# Minibinder edits against a Verrucomicrobiota SCP2 domain-containing protein

The target is an SCP2 domain-containing protein from Verrucomicrobiota.

Target sequence: MNALETLIAEAATRRLGGAGRVTALTLGTEDVDVTVELDGQPAPVSFRAEGLRWSVQGGDFRLTFAAARCSLPWLHALLQAWAEKTGRTVTFPDELRFLPLKLRLRRAD

Starting binder sequence: SRAEARAALEALDRKARRLLERRGDREEVERVERQIRAFFRRFKDSPRSFRLFRILAEEDGLGRLFFFFLA

The predicted pose of the binder on its target:
Amino acid sequence: MNALETLIAEAATRRLGGAGRVTALTLGTEDVDVTVELDGQPAPVSFRAEGLRWSVQGGDFRLTFAAARCSLPWLHALLQAWAEKTGRTVTFPDELRFLPLKLRLRRAD
Amino acid sequence: SRAEARAALEALDRKARRLLERRGDREEVERVERQIRAFFRRFKDSPRSFRLFRILAEEDGLGRLFFFFLA
């Protein structure tokens, strides 16, 4: 993992609140692969998002994706239903911490 | 605790049903519920693991879990 990927993985581990740990993260220009080890489970869980695009609208950092997958079948099913409900879009207040992602990820326009 | 763990499971189960029923596939709902219960059974002696269920049950929990790299 490079420095950016390491910082993201450490932040993500903190958000898991002790439920697990991010052990690998690969960030491309339009995709991401993440591996998480969950406490009490023998096998790691993988997540992948594809077709990532970013934009800024009305002070919000906006991320869209074409596809998202998870190696746990039940979580994958929930992920698909959630993606349909949200229109494959995630929004955050735009902050300077997103600058490295803006430089790495493909812009939506 | 066991009470917190059971509450987290029940909350996740309700959220899973709400999300999946929108898609109209009753077999999918039943399959996912079975898989969640099987997963919980493996976790039940790991008190930190219930935190995942609590996160997933929150309104933005799936977004936080899947896009936690943006936090």
């Amino acid at each position: 993992m490079n420095a950016l990927e390491t910082l993201i993985a450490e932040a993500a581990t903190r958000r898991l609140g002790g439920a697990g740990r991010v052990t690998a993260l690969t960030l491309g220009t339009e995709d991401v692969d993440v591996t998480v080890e969950l406490d009490g489970q023998p096998a790691p869980v993988s997540f992948r998002a594809e077709g990532l695009r970013w934009s800024v609208q009305g002070g919000d950092f906006r991320l869209t994706f074409a596809a998202a997958r998870c190696s746990l079948p039940w979580l994958h099913a929930l992920l698909q239903a959630w993606a349909e409900k949200t229109g494959r879009t995630v929004t955050f207040p735009d902050e300077l911490r997103f600058l490295p992602l803006k430089l790495r990820l493909r812009r939506a326009d | 605790s066991r009470a917190e763990a059971r509450a987290a499971l029940e909350a996740l189960d309700r959220k899973a049903r709400r999300l999946l029923e929108r898609r109209g596939d009753r077999e999918e709902v039943e399959r996912v519920e079975r898989q969640i219960r099987a997963f919980f059974r493996r976790f039940k002696d790991s008190p930190r693991s219930f935190r995942l269920f609590r996160i997933l049950a929150e309104e933005d929990g799936l977004g936080r879990l899947f896009f936690f790299f943006l936090a």

Every structure and binding effect described here is computed, and none is measured.

## Step 1: Leu19Val + Glu59Phe + Phe69Tyr + Leu70Lys

The binder with these four edits ranks far lower than the starting design, which remains the running best. No reliable complex emerges. In the starting design, Leu19 rests on the target's Trp82, Glu59 grazes its Lys85, and Phe69 meets its Ile8 and Val32. Leu70 sits against target Leu63, Phe92 and Leu101, where a charged lysine is plausibly costly, though no edit is isolated.

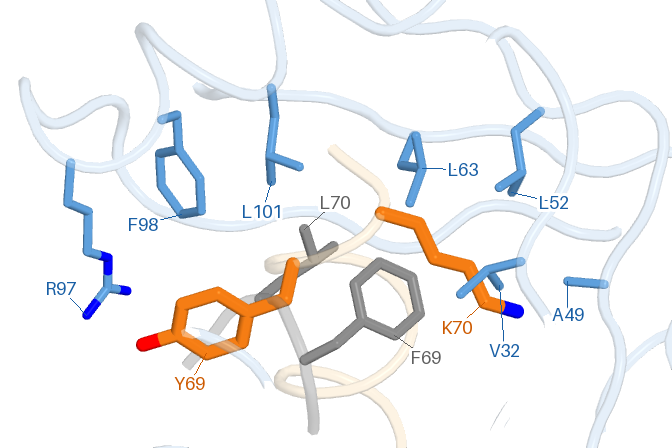
Leu70Lys and Phe69Tyr laid onto the earlier pose near target Val32, Leu63 and Leu101, with old side chains gray, new ones orange and target residues blue. In every panel, a dashed line is a polar contact in that particular model; the text goes by what most predictions agree on, which may be fewer bonds.

## Step 2: Arg23Gln + Phe39Met + Phe43Met + Ile55Asp

This combination is predicted to impair binding severely, leaving the binder's placement uncertain. Glutamine cannot keep Arg23's salt bridge to target Glu84. The methionines replace helix 2 rings that cover the target's Leu38, Gln41, Leu72 and Trp74, and Asp55 puts a charge where isoleucine brushed target Arg15 and Leu16. Any of these could contribute.

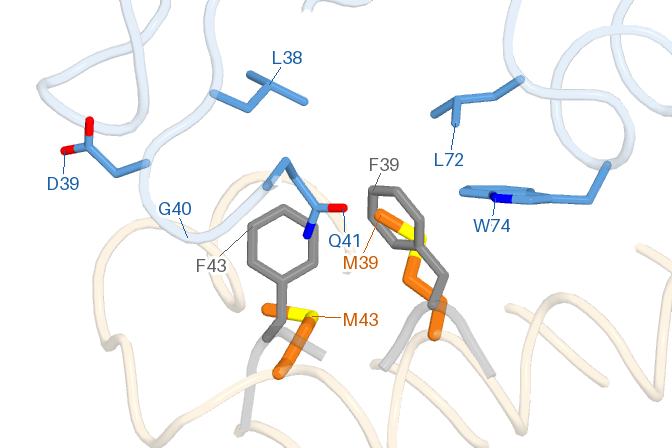
Phe39Met and Phe43Met beside target Leu38, Gln41, Leu72 and Trp74.

## Step 3: Arg22Phe + Phe39Leu + Phe43Ala + Arg48Gln

These edits give a much poorer predicted binder, with no dependable pose. The binder loses the arginines lying against target Lys85 and Gly18, and both helix 2 phenylalanines shrink. Reduced coverage around the target's Leu72 and Trp74 is one possible cause.

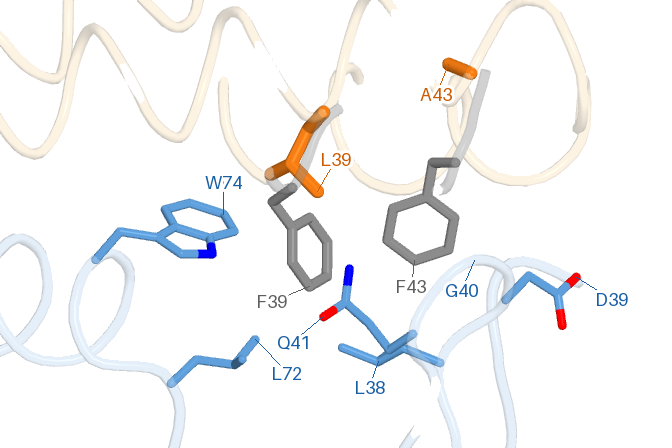
Phe39Leu and Phe43Ala near target Leu38, Asp39, Leu72 and Trp74.

## Step 4: Arg22Glu + Gln35Glu + Leu65Pro + Leu70Pro

Together, these four are expected to hurt badly, and the complex cannot be modelled with confidence. Two edits add negative charge, at Arg22 beside target Lys85 and at Gln35, which hydrogen-bonds to the backbone of target Trp74. The prolines are the likelier problem: they lack the amide hydrogen a helix needs, and they replace helix 4 leucines touching the target's Phe47, Leu75, Phe92 and Leu101.

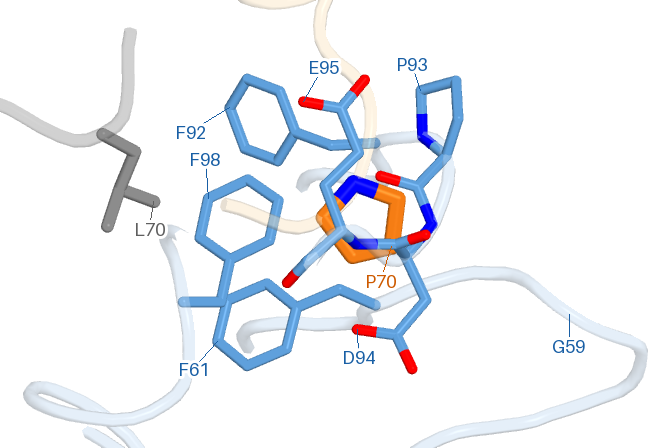
Leu70Pro laid onto the earlier pose near target Phe61, Phe92 and Phe98.

## Step 5: Arg22Glu

Alone, Arg22Glu ranks about level with the running best and is not kept. The helix 1 arginine lay against target Lys85, and glutamate now forms a salt bridge with it. Elsewhere, binder Phe69 picks up target Val34. The charge pair may add little because water competes well for such partners.

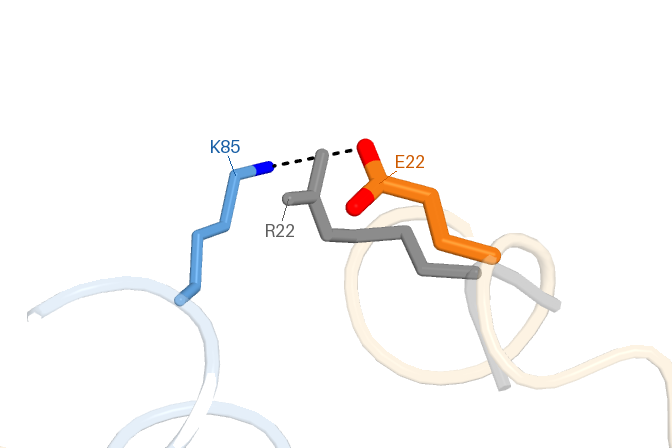
Arg22Glu next to target Lys85.

## Step 6: Ala16Leu + Arg42Leu + Leu62Tyr + Phe66Leu

This set is predicted to diminish binding sharply and yields no trustworthy pose. Binder Ala16 and Leu62 both touch target Leu78, so enlarging both may crowd that helix. Phe66 had packed against the target's Phe47 and Leu79, while Arg42 only skimmed its Gly40 and Gln41. The effects cannot be separated here.

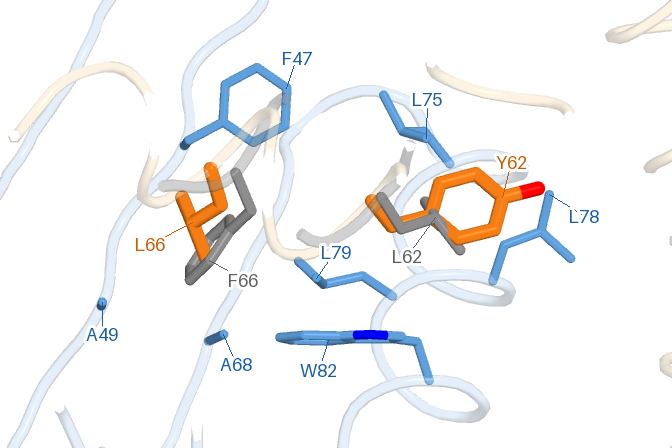
Phe66Leu and Leu62Tyr among target Phe47, Leu78, Leu79 and Trp82.

## Step 7: Phe43Asn

Phe43Asn leaves predicted binding essentially unchanged, so the starting design stays. The helix 2 ring covered target Leu38, Asp39 and Gln41, whereas asparagine only brushes the Asp39–Gln41 loop. Binder Ala16 also loses contact with target Leu78. The ring appears dispensable beside this polar loop.

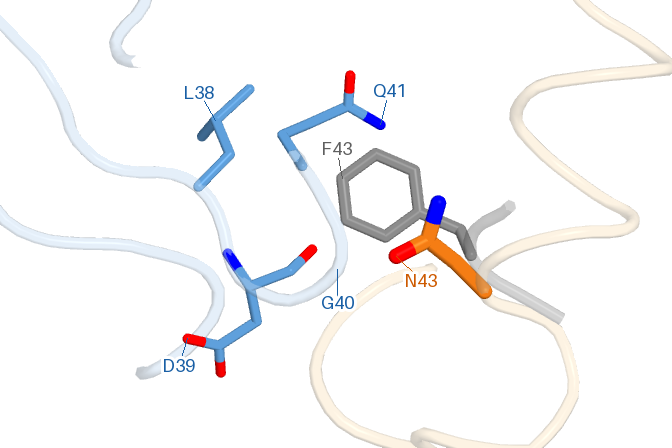
Phe43Asn beside target Leu38, Asp39, Gly40 and Gln41.

## Step 8: Phe39Leu

Phe39Leu by itself makes a far poorer predicted binder, without a settled pose. One helical turn from position 43, this phenylalanine spans the target's Gln41, Leu72 and Trp74. Leucine is also hydrophobic, so the ring's size and flat face probably matter. This edit could be enough to account for step 3.

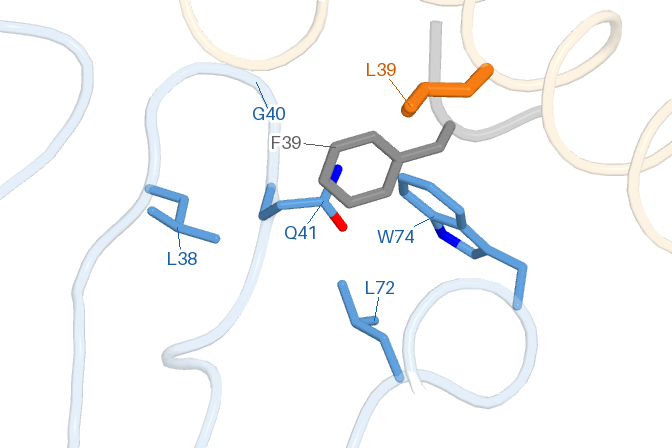
Phe39Leu near target Gln41, Leu72 and Trp74.

## Step 9: Arg23Trp + Ser46Gln + Glu59Asp + Phe67Ala

The variant carrying these edits ranks far lower, and its docking is unresolved. Ser46 and Glu59 are loop residues with only glancing contacts to target Asp39 and Lys85. The larger losses are probably Arg23's salt bridge to target Glu84 and the Phe67 ring, which sat among target Leu63, Phe65, Trp82 and Val90.

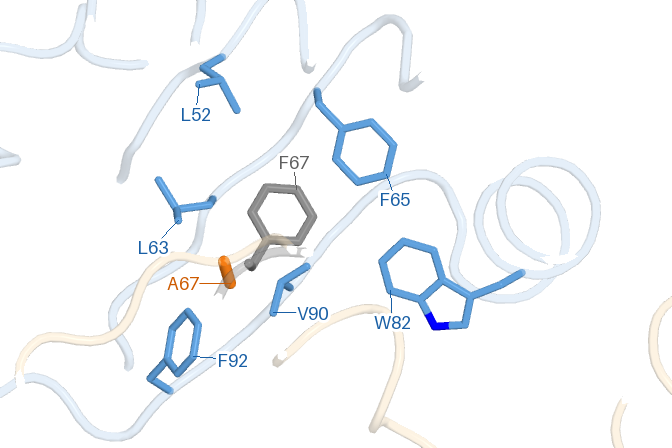
Phe67Ala among target Leu63, Phe65, Trp82 and Val90.

## Step 10: Lys15Gln + Gln35Glu + Phe43His + Arg48Lys

This group is predicted to impair binding and is dropped. Binder position 15 has no steady target contact either way, and Glu35 retains the hydrogen bond to target Trp74's backbone. His43 gives up packing on target Leu38 and Asp39 but hydrogen-bonds to the backbone of Gly40 and Gln41. Lys48 only grazes target Gly18, where arginine packed. These contacts do not single out a cause.

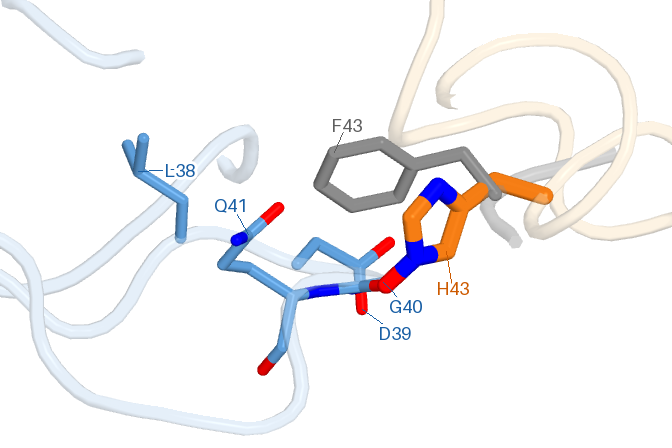
Phe43His beside target Leu38, Asp39, Gly40 and Gln41.

## Step 11: Leu65Gln

Leu65Gln is expected to hurt greatly, and no convincing complex forms in the model. The helix 4 leucine lies against the target's Phe47 and Leu75. Glutamine is similar in size, but its amide would probably find no hydrogen-bond partners in such hydrophobic surroundings.

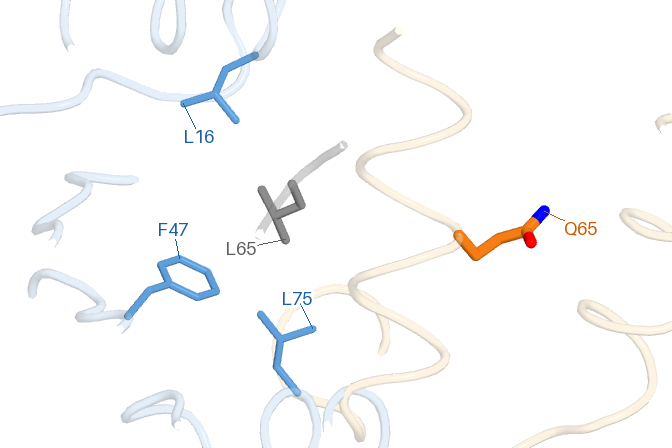
Leu65Gln laid onto the earlier pose near target Leu16, Phe47 and Leu75.

## Step 12: Ser46Ala

Ser46Ala is predicted to improve binding and becomes the running best. Both serine and alanine make only slight contact with target Asp39, so the contacts do not explain the gain. The edit might instead affect the shape of the binder's loop between helices 2 and 3.

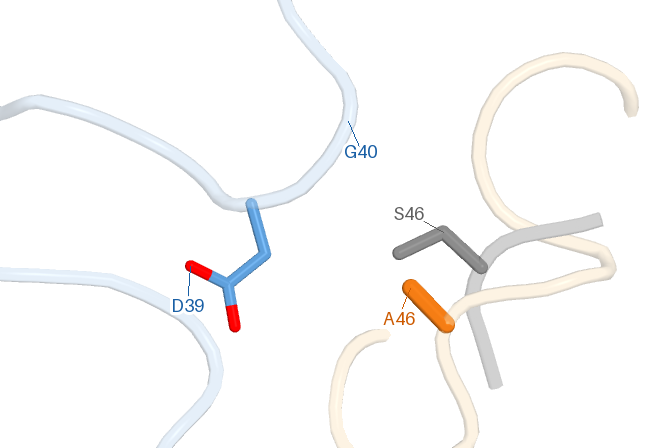
Ser46Ala near target Asp39 and Gly40.

## Step 13: Arg42Gln + Leu62Ile + Phe67Ala + Ala71Asp

Added to the Ser46Ala design, these edits rank lower and are not retained. Gln42 gains a hydrogen bond to target Gln41, Ile62 reaches target Leu78 and Leu79 as well as Trp82, and Asp71 forms a salt bridge with target Arg15. However, Ala67 only skims the target's Val90 and Phe92, where phenylalanine packed against its Ala49, Leu52, Phe65, Trp82 and Val90. Emptying that hydrophobic site may outweigh the new contacts.

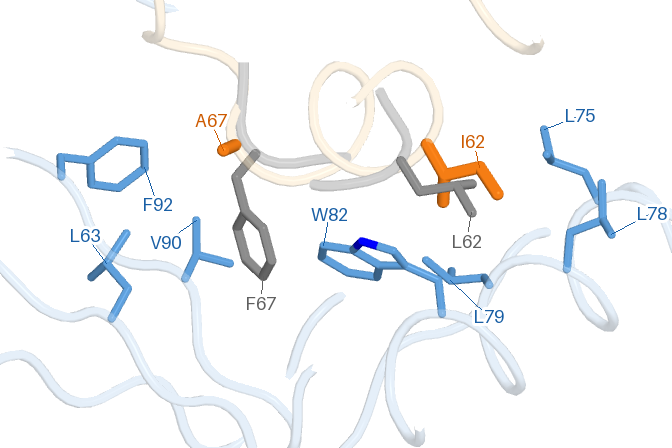
Phe67Ala and Leu62Ile near target Leu78, Leu79, Trp82, Val90 and Phe92.

## Step 14: Leu65Pro

Leu65Pro is predicted to diminish binding drastically, with no credible placement. In the running best's model, Leu65 merely brushes target Leu16, so lost contact explains little. Proline probably distorts helix 4. Since glutamine also fares badly here, the leucine may help support the binder's own structure.

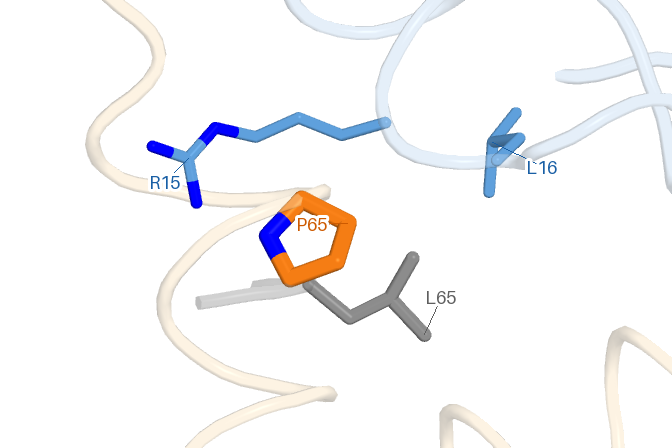
Leu65Pro near target Arg15 and Leu16.

## Step 15: Leu52Tyr

With Leu52Tyr, the design is a much poorer predicted binder whose pose is left in doubt. This helix 3 leucine packs against target Leu38. Tyrosine brings both a ring and a hydroxyl, and the hydroxyl could be hard to accommodate at a hydrophobic contact.

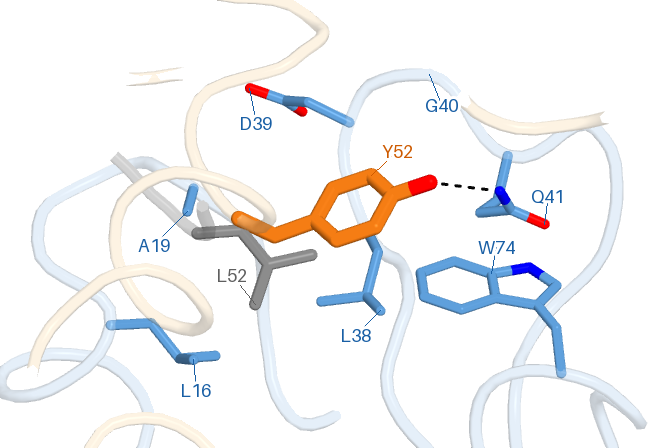
Leu52Tyr near target Leu16, Leu38 and Trp74.

## Step 16: Ile36Leu + Leu52Phe + Phe66Leu + Phe69Gly

These four edits are predicted to boost binding, and all join Ser46Ala in the running best. Leu36 keeps isoleucine's contact with target Trp74. Phe52 holds target Leu38 and adds Leu75, suggesting that tyrosine's hydroxyl was the difficulty in step 15, although the surrounding edits differ.

In helix 4, Leu66 keeps the target's Ala49 and Ala68 and trades its Phe47, Arg48 and Leu79 for Trp82, which binder Phe67 releases. Gly69 loses target Val32 and lies lightly against target Ile8, Ala11 and Ala12. The binder's own Val32 gains target Leu78. The gain may reflect better overall packing, and no single edit can be credited.

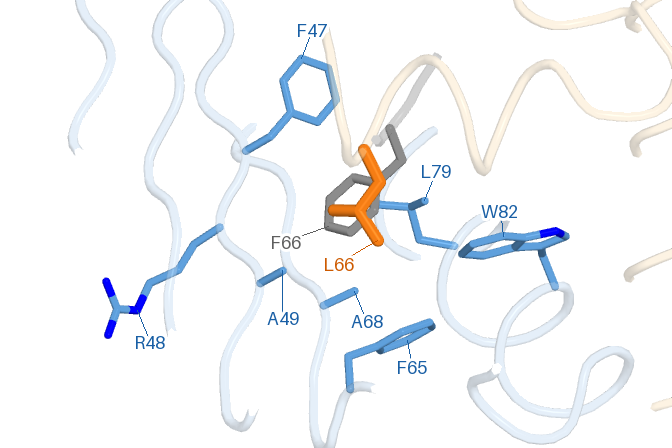
Phe66Leu among target Phe47, Ala49, Ala68, Leu79 and Trp82.

## Step 17: Leu20Met + Leu36His + Phe39Ile + Phe68Met

This quartet ranks far below the running best and produces no well-defined complex. Leu20 had rested on target Ala77 and Leu78, and Phe68 on target Ala12 and Leu16. Leu36 and Phe39 both packed against target Trp74. Placing polar histidine there while removing the ring is a likely cause, consistent with step 8.

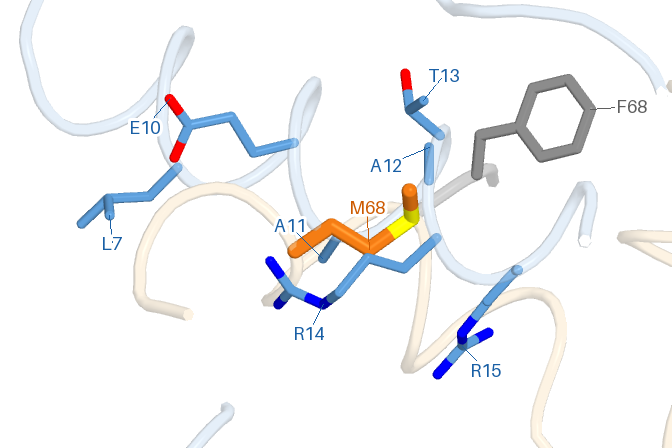
Phe68Met laid onto the earlier pose near target Ala11, Ala12 and Arg15.

## Step 18: Phe43His

On its own, Phe43His is expected to hurt substantially, and the model offers no firm pose. The phenylalanine now packs only against target Gln41. Losing that contact hardly explains the size of the drop, especially as asparagine was tolerated here in the starting design.

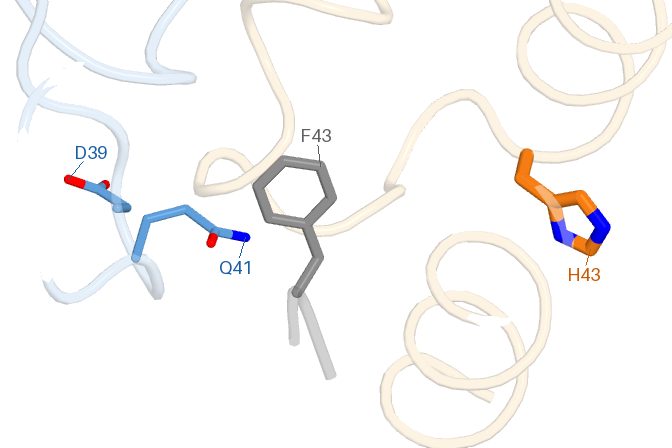
Phe43His laid onto the earlier pose beside target Asp39 and Gln41.

## Step 19: Phe43Ser

Phe43Ser gives a better predicted binder and is carried forward. Serine sits against target Gly40 instead of Gln41, while binder Ser49 loses a hydrogen bond to the backbone of target Asp39. A small polar side chain may fit this loop more easily than a ring, though the contacts alone do not establish why.

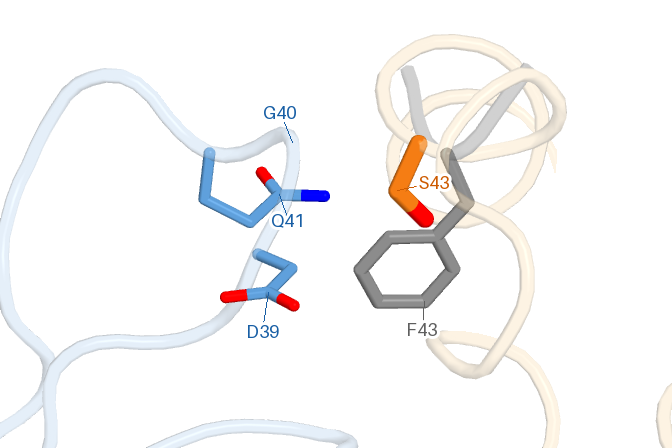
Phe43Ser beside target Asp39, Gly40 and Gln41.

## The final design

The best design overall carries Ile36Leu + Phe43Ser + Ser46Ala + Leu52Phe + Phe66Leu + Phe69Gly. It ranks far higher than the start, and its predicted interface is confident.

Final binder sequence: SRAEARAALEALDRKARRLLERRGDREEVERVERQLRAFFRRSKDAPRSFRFFRILAEEDGLGRLLFFGLA

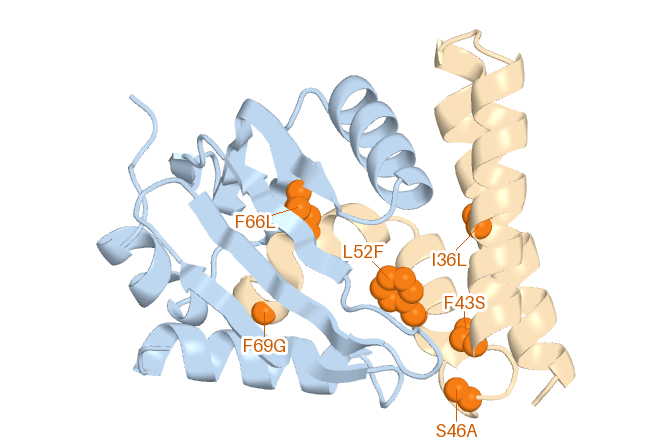
The final complex, with the target pale blue, the binder pale orange and side chains that differ from the start as orange spheres.

## What this target wants from a binder

The predictions favor hydrophobic coverage of the target's Trp74–Trp82 helix. Binder Leu12, Val32, Leu36, Phe39 and Leu56 surround Trp74, with Gln35 hydrogen-bonding to its backbone. Binder Ala16 and Leu20 cover Leu78, while Leu19, Leu62 and Leu66 meet Trp82. Position 39 appears to need its aromatic ring, and phenylalanine at 52 bridges target Leu38 and Leu75.

The models also favor an intact, hydrophobic binder helix 4, with Leu65 on target Phe47, a large side chain such as Phe67 against the target's strands, and Leu70 on target Leu101. At the edges, binder Arg23 pairs with target Glu84, and small residues, Ser43 and Ala46, suit the target's Asp39–Gln41 loop.

The single edits that the predictions disfavor are leucine at binder position 39, histidine at 43, tyrosine at 52, and glutamine or proline at 65. Extra salt bridges bring no evident predicted benefit and seem a poor exchange for hydrophobic packing.